A nanobody against a DsrE/DsrF-like protein, followed edit by edit

The target is a DsrE/DsrF-like family protein from the bacterium Heliomicrobium, and the sequence used here may be only one domain of it. The family takes its name from proteins of bacterial sulfur metabolism. The binder is a nanobody, a single antibody domain that reaches its target mainly through three loops, CDR1 to CDR3. Residues in both chains are numbered sequentially along the sequences shown.

Target sequence: MKIIYHVGDMQGWPKVFNSLGGFFQVAPQSFDLLILANGPGVQGLVKTDNPQGDFSPYERLPELVEKGAKILACENALRRNNIDVKDLPAFVSTVSSSIVELAEKQAAGYSYIRA

Starting nanobody: QVQLQESGGGLVQAGGSLTLSCAVSGLVFSVYAMGWFRQAPGKEREFVAAISSSGGSTYYTDSVKGRFTISRDNAKNTVFLQMNSLKPEDTAVYYCAAILVVDPSRIRNEKDYLYWGQGTQVTVSS

Folding the sequences together gives this model.
């Protein structure tokens, strides 16, 4: 089973955690799960000040990786959001273009899900 | 709760040996790479050694190559640092740390490590 889960904005992150929580309960023994962040969604990949206690996807990303997800960030989105690659967690990989990555993965048999 | 607990520190004479252990709980140990860092009095904390999640790759700072050996036992959730031919300059607090990493070039970067132990003192007398 091959899935590419697309997070294009911050509103998508709670949905990722909710839906993938269910996926991990019933997932086959072998799966390939990619989570691609682009647009404003890349803001969920970096630590931010959170004095109000709002939902922080950054703090929970290790849970996804421990369960076998691979997290990708679009370089153009990082640049547009003023995020330096060195400030990403060490388990996040980058891709040059999210459109190209999504097209290539779907051509390679990944199911596309928009968060 | 993630816990990293170092043990095995102490006082040893120059030329001697020590084995440090780090017991890890509260995480999926087999997917984490593990590192050892040390901080001597008045100095910044520095990278010493790291081992990949599988144990297939090891990394060392130049000053300890050939003297220190990092290993891990995934069945026991434990990482080890065998320190041989100890020198007074090896005197430091030694910290165990855990990292999730895809690019090995980042395994030496202290700021990328997610969880840290409290440290164990190693003192090498001349």
């Amino acid at each position: 089973m091959k899935i590419i889960y697309h997070v294009g904005d911050m509103q998508g992150w709670p949905k990722v955690f909710n839906s993938l929580g269910g996926f991990f309960q019933v997932a086959p023994q072998s799966f390939d799960l990619l989570i691609l962040a682009n647009g404003p969604g890349v803001q969920g990949l970096v630590k931010t000040d959170n004095p109000q206690g709002d939902f922080s996807p950054y703090e929970r990303l290790p849970e996804l990786v421990e369960k076998g997800a691979k997290i990708l960030a679009c370089e153009n989105a990082l640049r547009r959001n003023n995020i330096d690659v060195k400030d990403l967690p060490a388990f996040v990989s980058t891709v040059s273009s999210s459109i190209v990555e999504l097209a290539e993965k779907q051509a390679a048999g990944y199911s596309y899900i928009r968060a | 709760q993630v816990q990293l607990q170092e043990s095995g520190g102490g006082l040893v004479q120059a030329g001697g040996s020590l084995t440090l252990s780090c017991a890890v709980s509260g995480l999926v140990f087999s997917v984490y790479a593990m590192g050892w860092f040390r901080q001597a009095p008045g100095k910044e904390r520095e990278f010493v050694a790291a081992i990949s999640s599988s144990g297939g790759s090891t990394y060392y700072t130049d000053s300890v190559k050939g003297r220190f050996t990092i290993s891990r036992d995934n069945a026991k959730n434990t990482v080890f640092l065998q320190m041989n031919s100890l020198k007074p300059e090896d005197t430091a607090v030694y910290y165990c740390a855990a990292i999730l990493v895809v690019d090995p070039s980042r395994i030496r970067n202290e700021k990328d490590y997610l969880y840290w132990g409290q440290g164990t003192q190693v003192t090498v007398s001349s």

The site on the target combines helix residues P62, V65, E66, V85, K86 and D87 with a loop running from L88 through P89, A90 and F91 to V92, and the strand residue S93 just beyond. It is largely nonpolar, with charges at E66, K86 and D87.

In the starting model, CDR1 of the binder meets E66 of the target: V28, V31 and Y32 lie against it, and Y32 also hydrogen-bonds to it. CDR3 covers the rest. Binder residues I99, V101 and D112 touch A90, L100 sits among P62, V65 and F91, and V102 rests on F91. The backbones of L100 and V102 hydrogen-bond to those of F91 and A90.

Both the structures and the outcomes below are computed, each effect being read from how a structure prediction model scores the interface, and none has been measured. Whether any of these designs truly binds is unknown. Each variant is compared with the running best, which at the outset is the starting design.

The first variant is R106G, in CDR3. It scores far below the running best, which stays as it was. In the running best, the R106 side chain hydrogen-bonds to the backbone of target residues K86 and L88 and also lies against A90. With glycine, the model no longer settles on a way for the two proteins to dock. A likely reason is that glycine has no side chain with which to replace any of this.

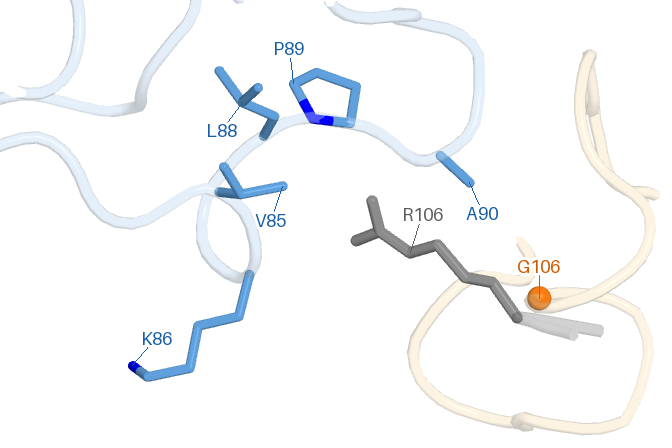
R106G in close-up, with the old side chain in gray, the new residue in orange and target residues V85, K86, L88, P89 and A90 in blue. Dashes in these pictures mark polar contacts in a single prediction; the description keeps to bonds found in a majority of the models.

R106E puts a glutamate at the same position. Predicted affinity again falls by a large margin, and the edit is not kept. Glutamate is polar and fairly long, yet the model cannot place this variant with confidence either. The reversed charge probably matters, since a negative side chain now stands where a positive one made the hydrogen bonds to K86 and L88.

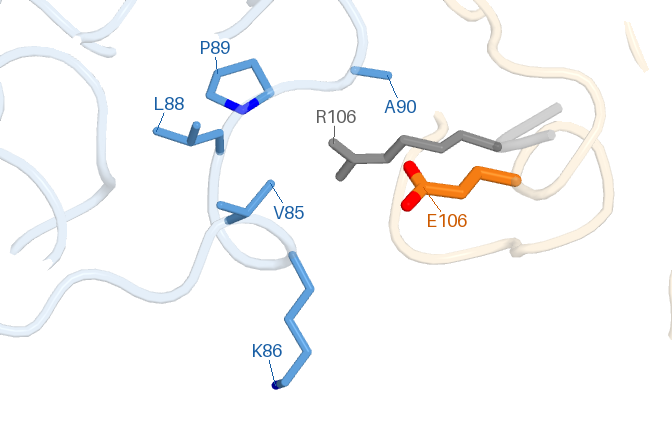
R106E laid onto the earlier design's pose, with target residues V85, K86, L88, P89 and A90.

I99T exchanges an isoleucine near the start of CDR3 for threonine. The variant comes out far behind in the prediction, so the running best stands. I99 lies against A90 of the target, one nonpolar side chain on another. Threonine is smaller and more polar, which may weaken that contact, and no dependable docked arrangement emerges.

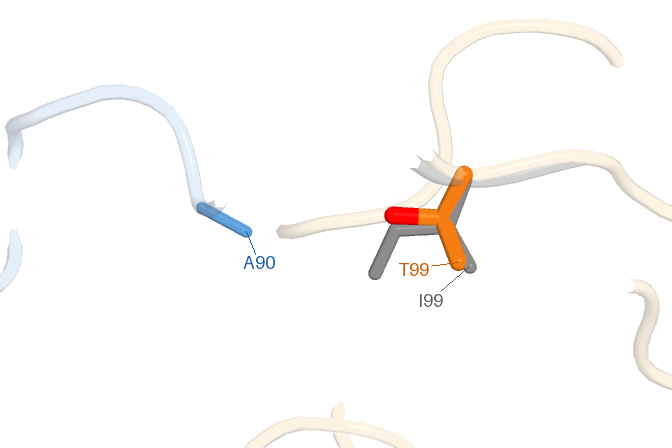
I99T laid onto the earlier design's pose, with target residue A90.

D103Y replaces an aspartate in CDR3 with tyrosine. It scores about level with the running best and is not carried forward. D103 only grazes A90, whereas Y103 lies against K86, and nearby V102 now touches A90 as well. These added contacts bring no predicted gain, a reminder that more contact does not always mean a better score.

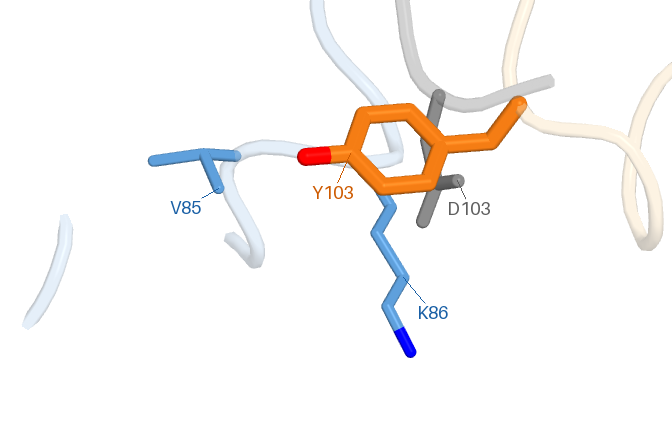
D103Y with the old binder laid onto the new pose, and target residues V85 and K86.

K111R exchanges one positively charged residue for another late in CDR3. This variant scores above the running best and takes its place. K111 has no steady contact with the target. R111 comes near K86, a residue of like charge, which would not by itself be expected to help. Elsewhere, L114 of the binder now rests on P62, and this added nonpolar contact may contribute to the gain.

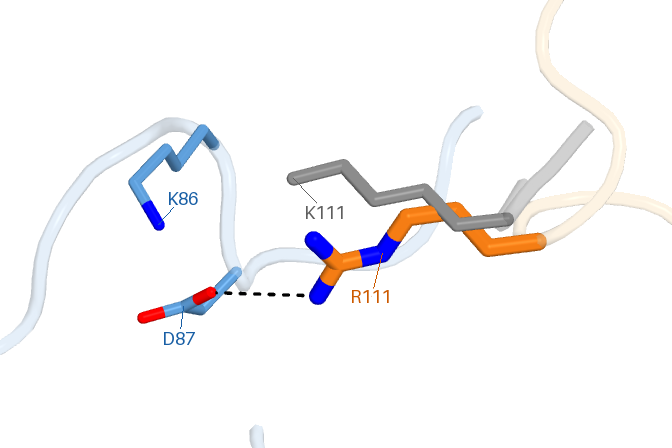
K111R in close-up, with target residues K86 and D87.

R108M, built on the K111R design, puts methionine in place of an arginine in CDR3. Predicted affinity rises, and the edit is carried forward. Neither R108 nor M108 makes a steady contact with the target, so the contacts do not explain the improvement.

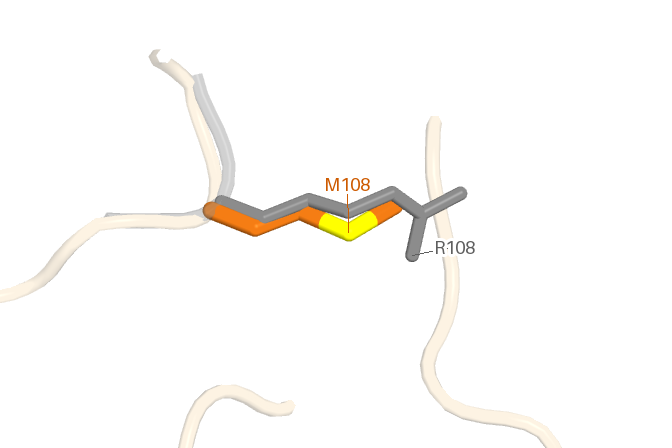
R108M in close-up, where no target residue is near enough to be drawn.

V31K moves to CDR1 and turns a valine into lysine. It comes out ahead in the prediction and becomes the running best, which now holds K111R, R108M and V31K. V31 lies against E66 of the target, while K31 makes only slight contact with it. The gain therefore does not come from a larger contact. One plausible reason is charge, because a positive lysine suits the neighborhood of a negative glutamate better than a neutral valine does.

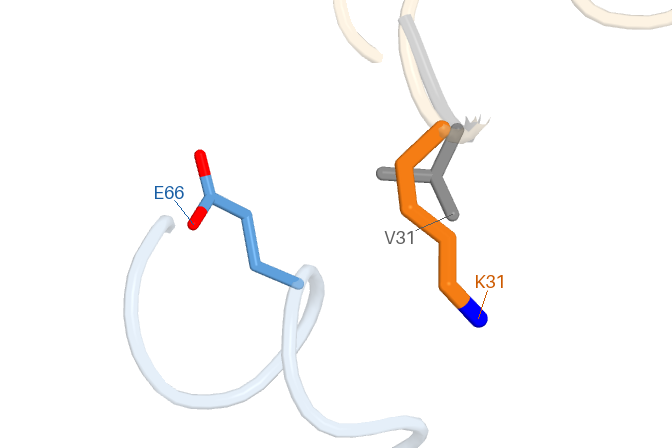
V31K in close-up, with target residue E66.

R106L returns to the arginine in CDR3, this time with leucine. The variant falls far short of the running best, which is unchanged. Leucine offers a sizeable nonpolar side chain that could in principle still touch A90, but it cannot hydrogen-bond to the backbone of K86 and L88. The model loses its confident placement here too, which suggests that bulk alone is not enough at this position.

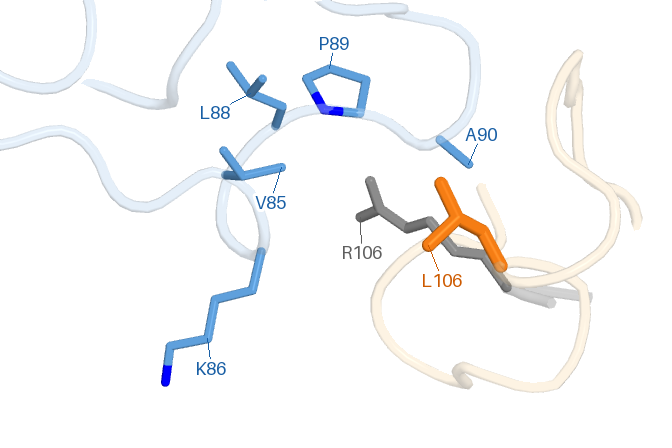
R106L in close-up, with target residues V85, K86, L88, P89 and A90.

V102N places asparagine where CDR3 has a valine. Its score drops far below that of the running best, and the edit is set aside. V102 rests on F91 of the target with its side chain, and its backbone hydrogen-bonds to the backbone of A90. Asparagine still has a backbone, but its side chain is polar and probably a poor match for the aromatic F91. No reliable pose results.

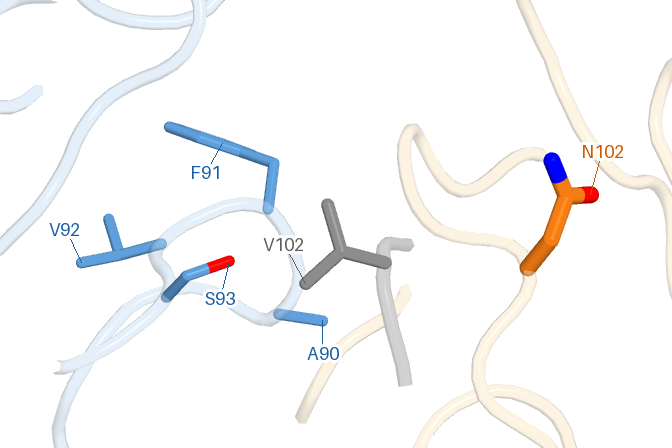
V102N laid onto the earlier design's pose, with target residues A90, F91, V92 and S93.

L100S swaps a CDR3 leucine for serine. Predicted affinity falls steeply, leaving the running best in place. L100 sits among P62, V65 and F91, all nonpolar, and its backbone is hydrogen-bonded to that of F91. Serine is small and polar, so it likely fills this greasy setting poorly, and the predicted complex loses its definition.

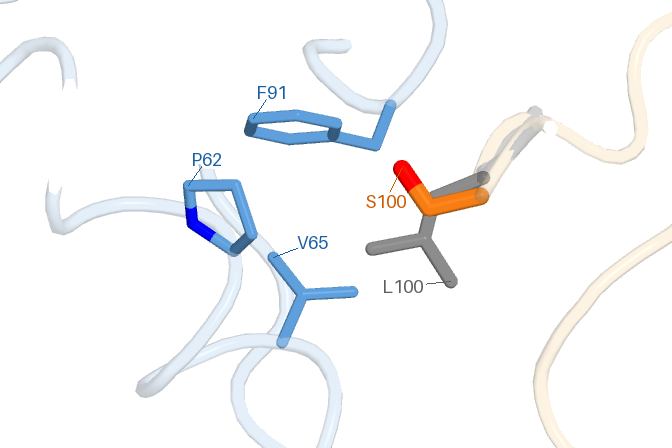
L100S laid onto the earlier design's pose, with target residues P62, V65 and F91.

L100R tries arginine at the same position. The outcome is again a large loss, and the edit is dropped. Arginine is longer than leucine, so lack of reach is not the obvious problem. Its charge is a likelier one, being costly to bury among P62, V65 and F91. The model reaches no firm answer on how this variant would dock.

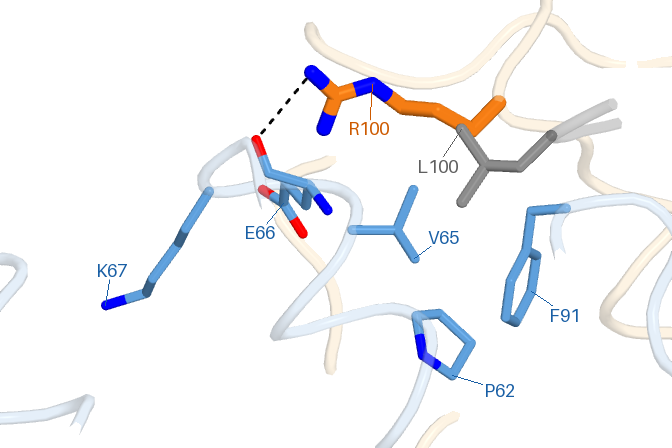
L100R in close-up, with target residues P62, V65, E66, K67 and F91.

V102W exchanges the CDR3 valine for tryptophan. The variant scores far lower than the running best and is not kept. Unlike asparagine, tryptophan is largely nonpolar and aromatic, which might seem to suit F91. It is also much larger than valine, and that size may be what the site cannot take, as the docked pose is lost once more.

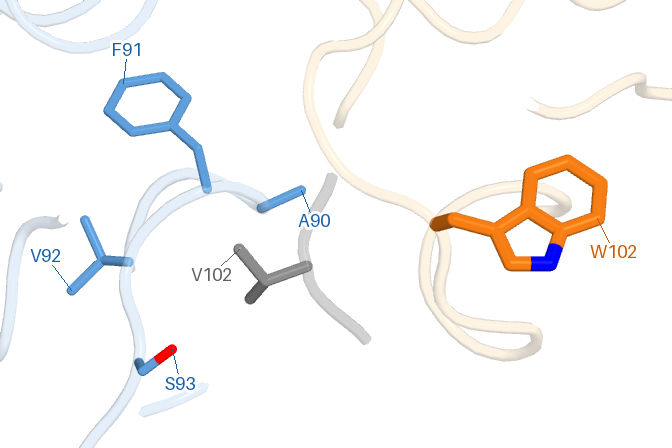
V102W laid onto the earlier design's pose, with target residues A90, F91, V92 and S93.

D103W puts tryptophan at the position where tyrosine was tried before. It ranks far behind the running best, which remains as it was. W103 makes only slight contact with A90 and S93, little more than D103 makes with A90 alone. These contacts do not account for so large a drop, especially as tyrosine, tested in the earlier starting design, left the score about even.

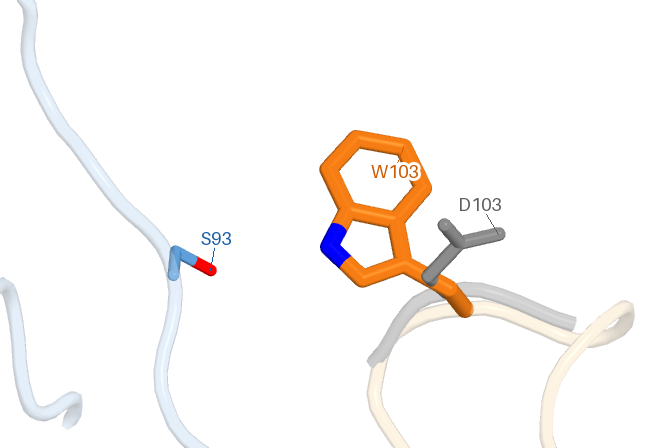
D103W in close-up, with target residue S93.

L100Y sets tyrosine in place of the leucine among P62, V65 and F91. Predicted affinity is much reduced, and the running best holds. Tyrosine is aromatic and partly nonpolar, but it is bulkier than leucine and carries a polar hydroxyl group. Either trait could be at fault, and the model gives no trustworthy pose from which to tell.

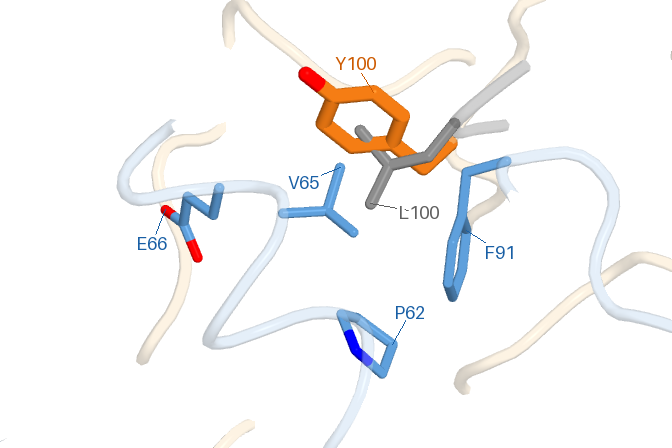
L100Y in close-up, with target residues P62, V65, E66 and F91.

D112V replaces an aspartate near the end of CDR3 with valine. It scores far worse than the running best and is not adopted. D112 lies against A90, a contact that valine, similar in size and nonpolar, might be expected to keep. That the pose is lost anyway hints that the negative charge matters, though the listed contacts show no partner for it.

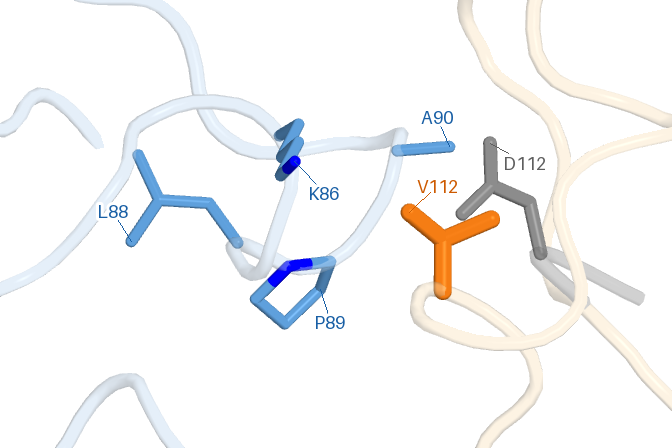
D112V in close-up, with target residues K86, L88, P89 and A90.

The overall best is therefore the starting design with V31K + R108M + K111R, and it scores far above the start. In its predicted interface, R111 forms a salt bridge with D87 of the target and L114 touches P62, while the central CDR3 contacts and the hydrogen bond from Y32 to E66 remain.

Final nanobody: QVQLQESGGGLVQAGGSLTLSCAVSGLVFSKYAMGWFRQAPGKEREFVAAISSSGGSTYYTDSVKGRFTISRDNAKNTVFLQMNSLKPEDTAVYYCAAILVVDPSRIMNERDYLYWGQGTQVTVSS

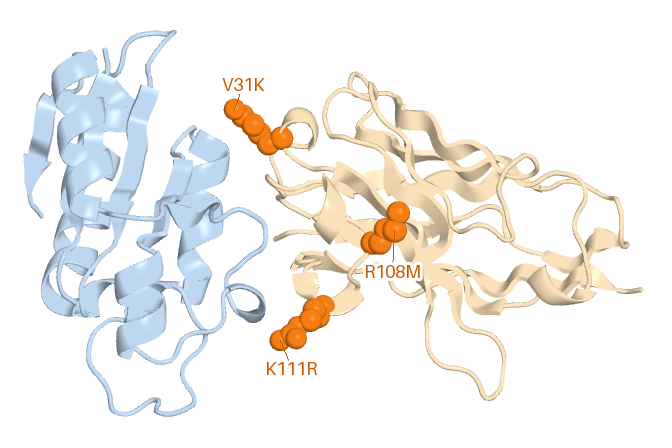
The whole final complex, with the target in pale blue, the binder in pale orange and the side chains that differ from the start as orange spheres.

What this target wants from a binder, as far as the predictions go, is first a nonpolar CDR3 core of the right size. At position 100, leucine is favored among P62, V65 and F91, while serine, arginine and tyrosine all fare far worse. At 102, valine is favored against F91, and both polar asparagine and bulky tryptophan are best avoided. At 99, isoleucine is favored over threonine beside A90.

Second, the predictions favor arginine at 106, where its side chain hydrogen-bonds to the backbone of K86 and L88. Glycine, glutamate and leucine each fail there, so neither polarity nor bulk alone appears to suffice. Aspartate is favored at 112, on the evidence of a single replacement.

Third, gains come from the positions around this core. Lysine at 31, near E66, and arginine at 111, near D87, both fit the idea of placing positive charge beside the target's acidic residues, though K86 close by calls for care. Methionine at 108 is also favored, for reasons the contacts leave open. Position 103 tolerates tyrosine without benefit, but tryptophan there is predicted to be costly. Y32, which hydrogen-bonds to E66, was never varied, so keeping it is a sensible precaution rather than a tested lesson.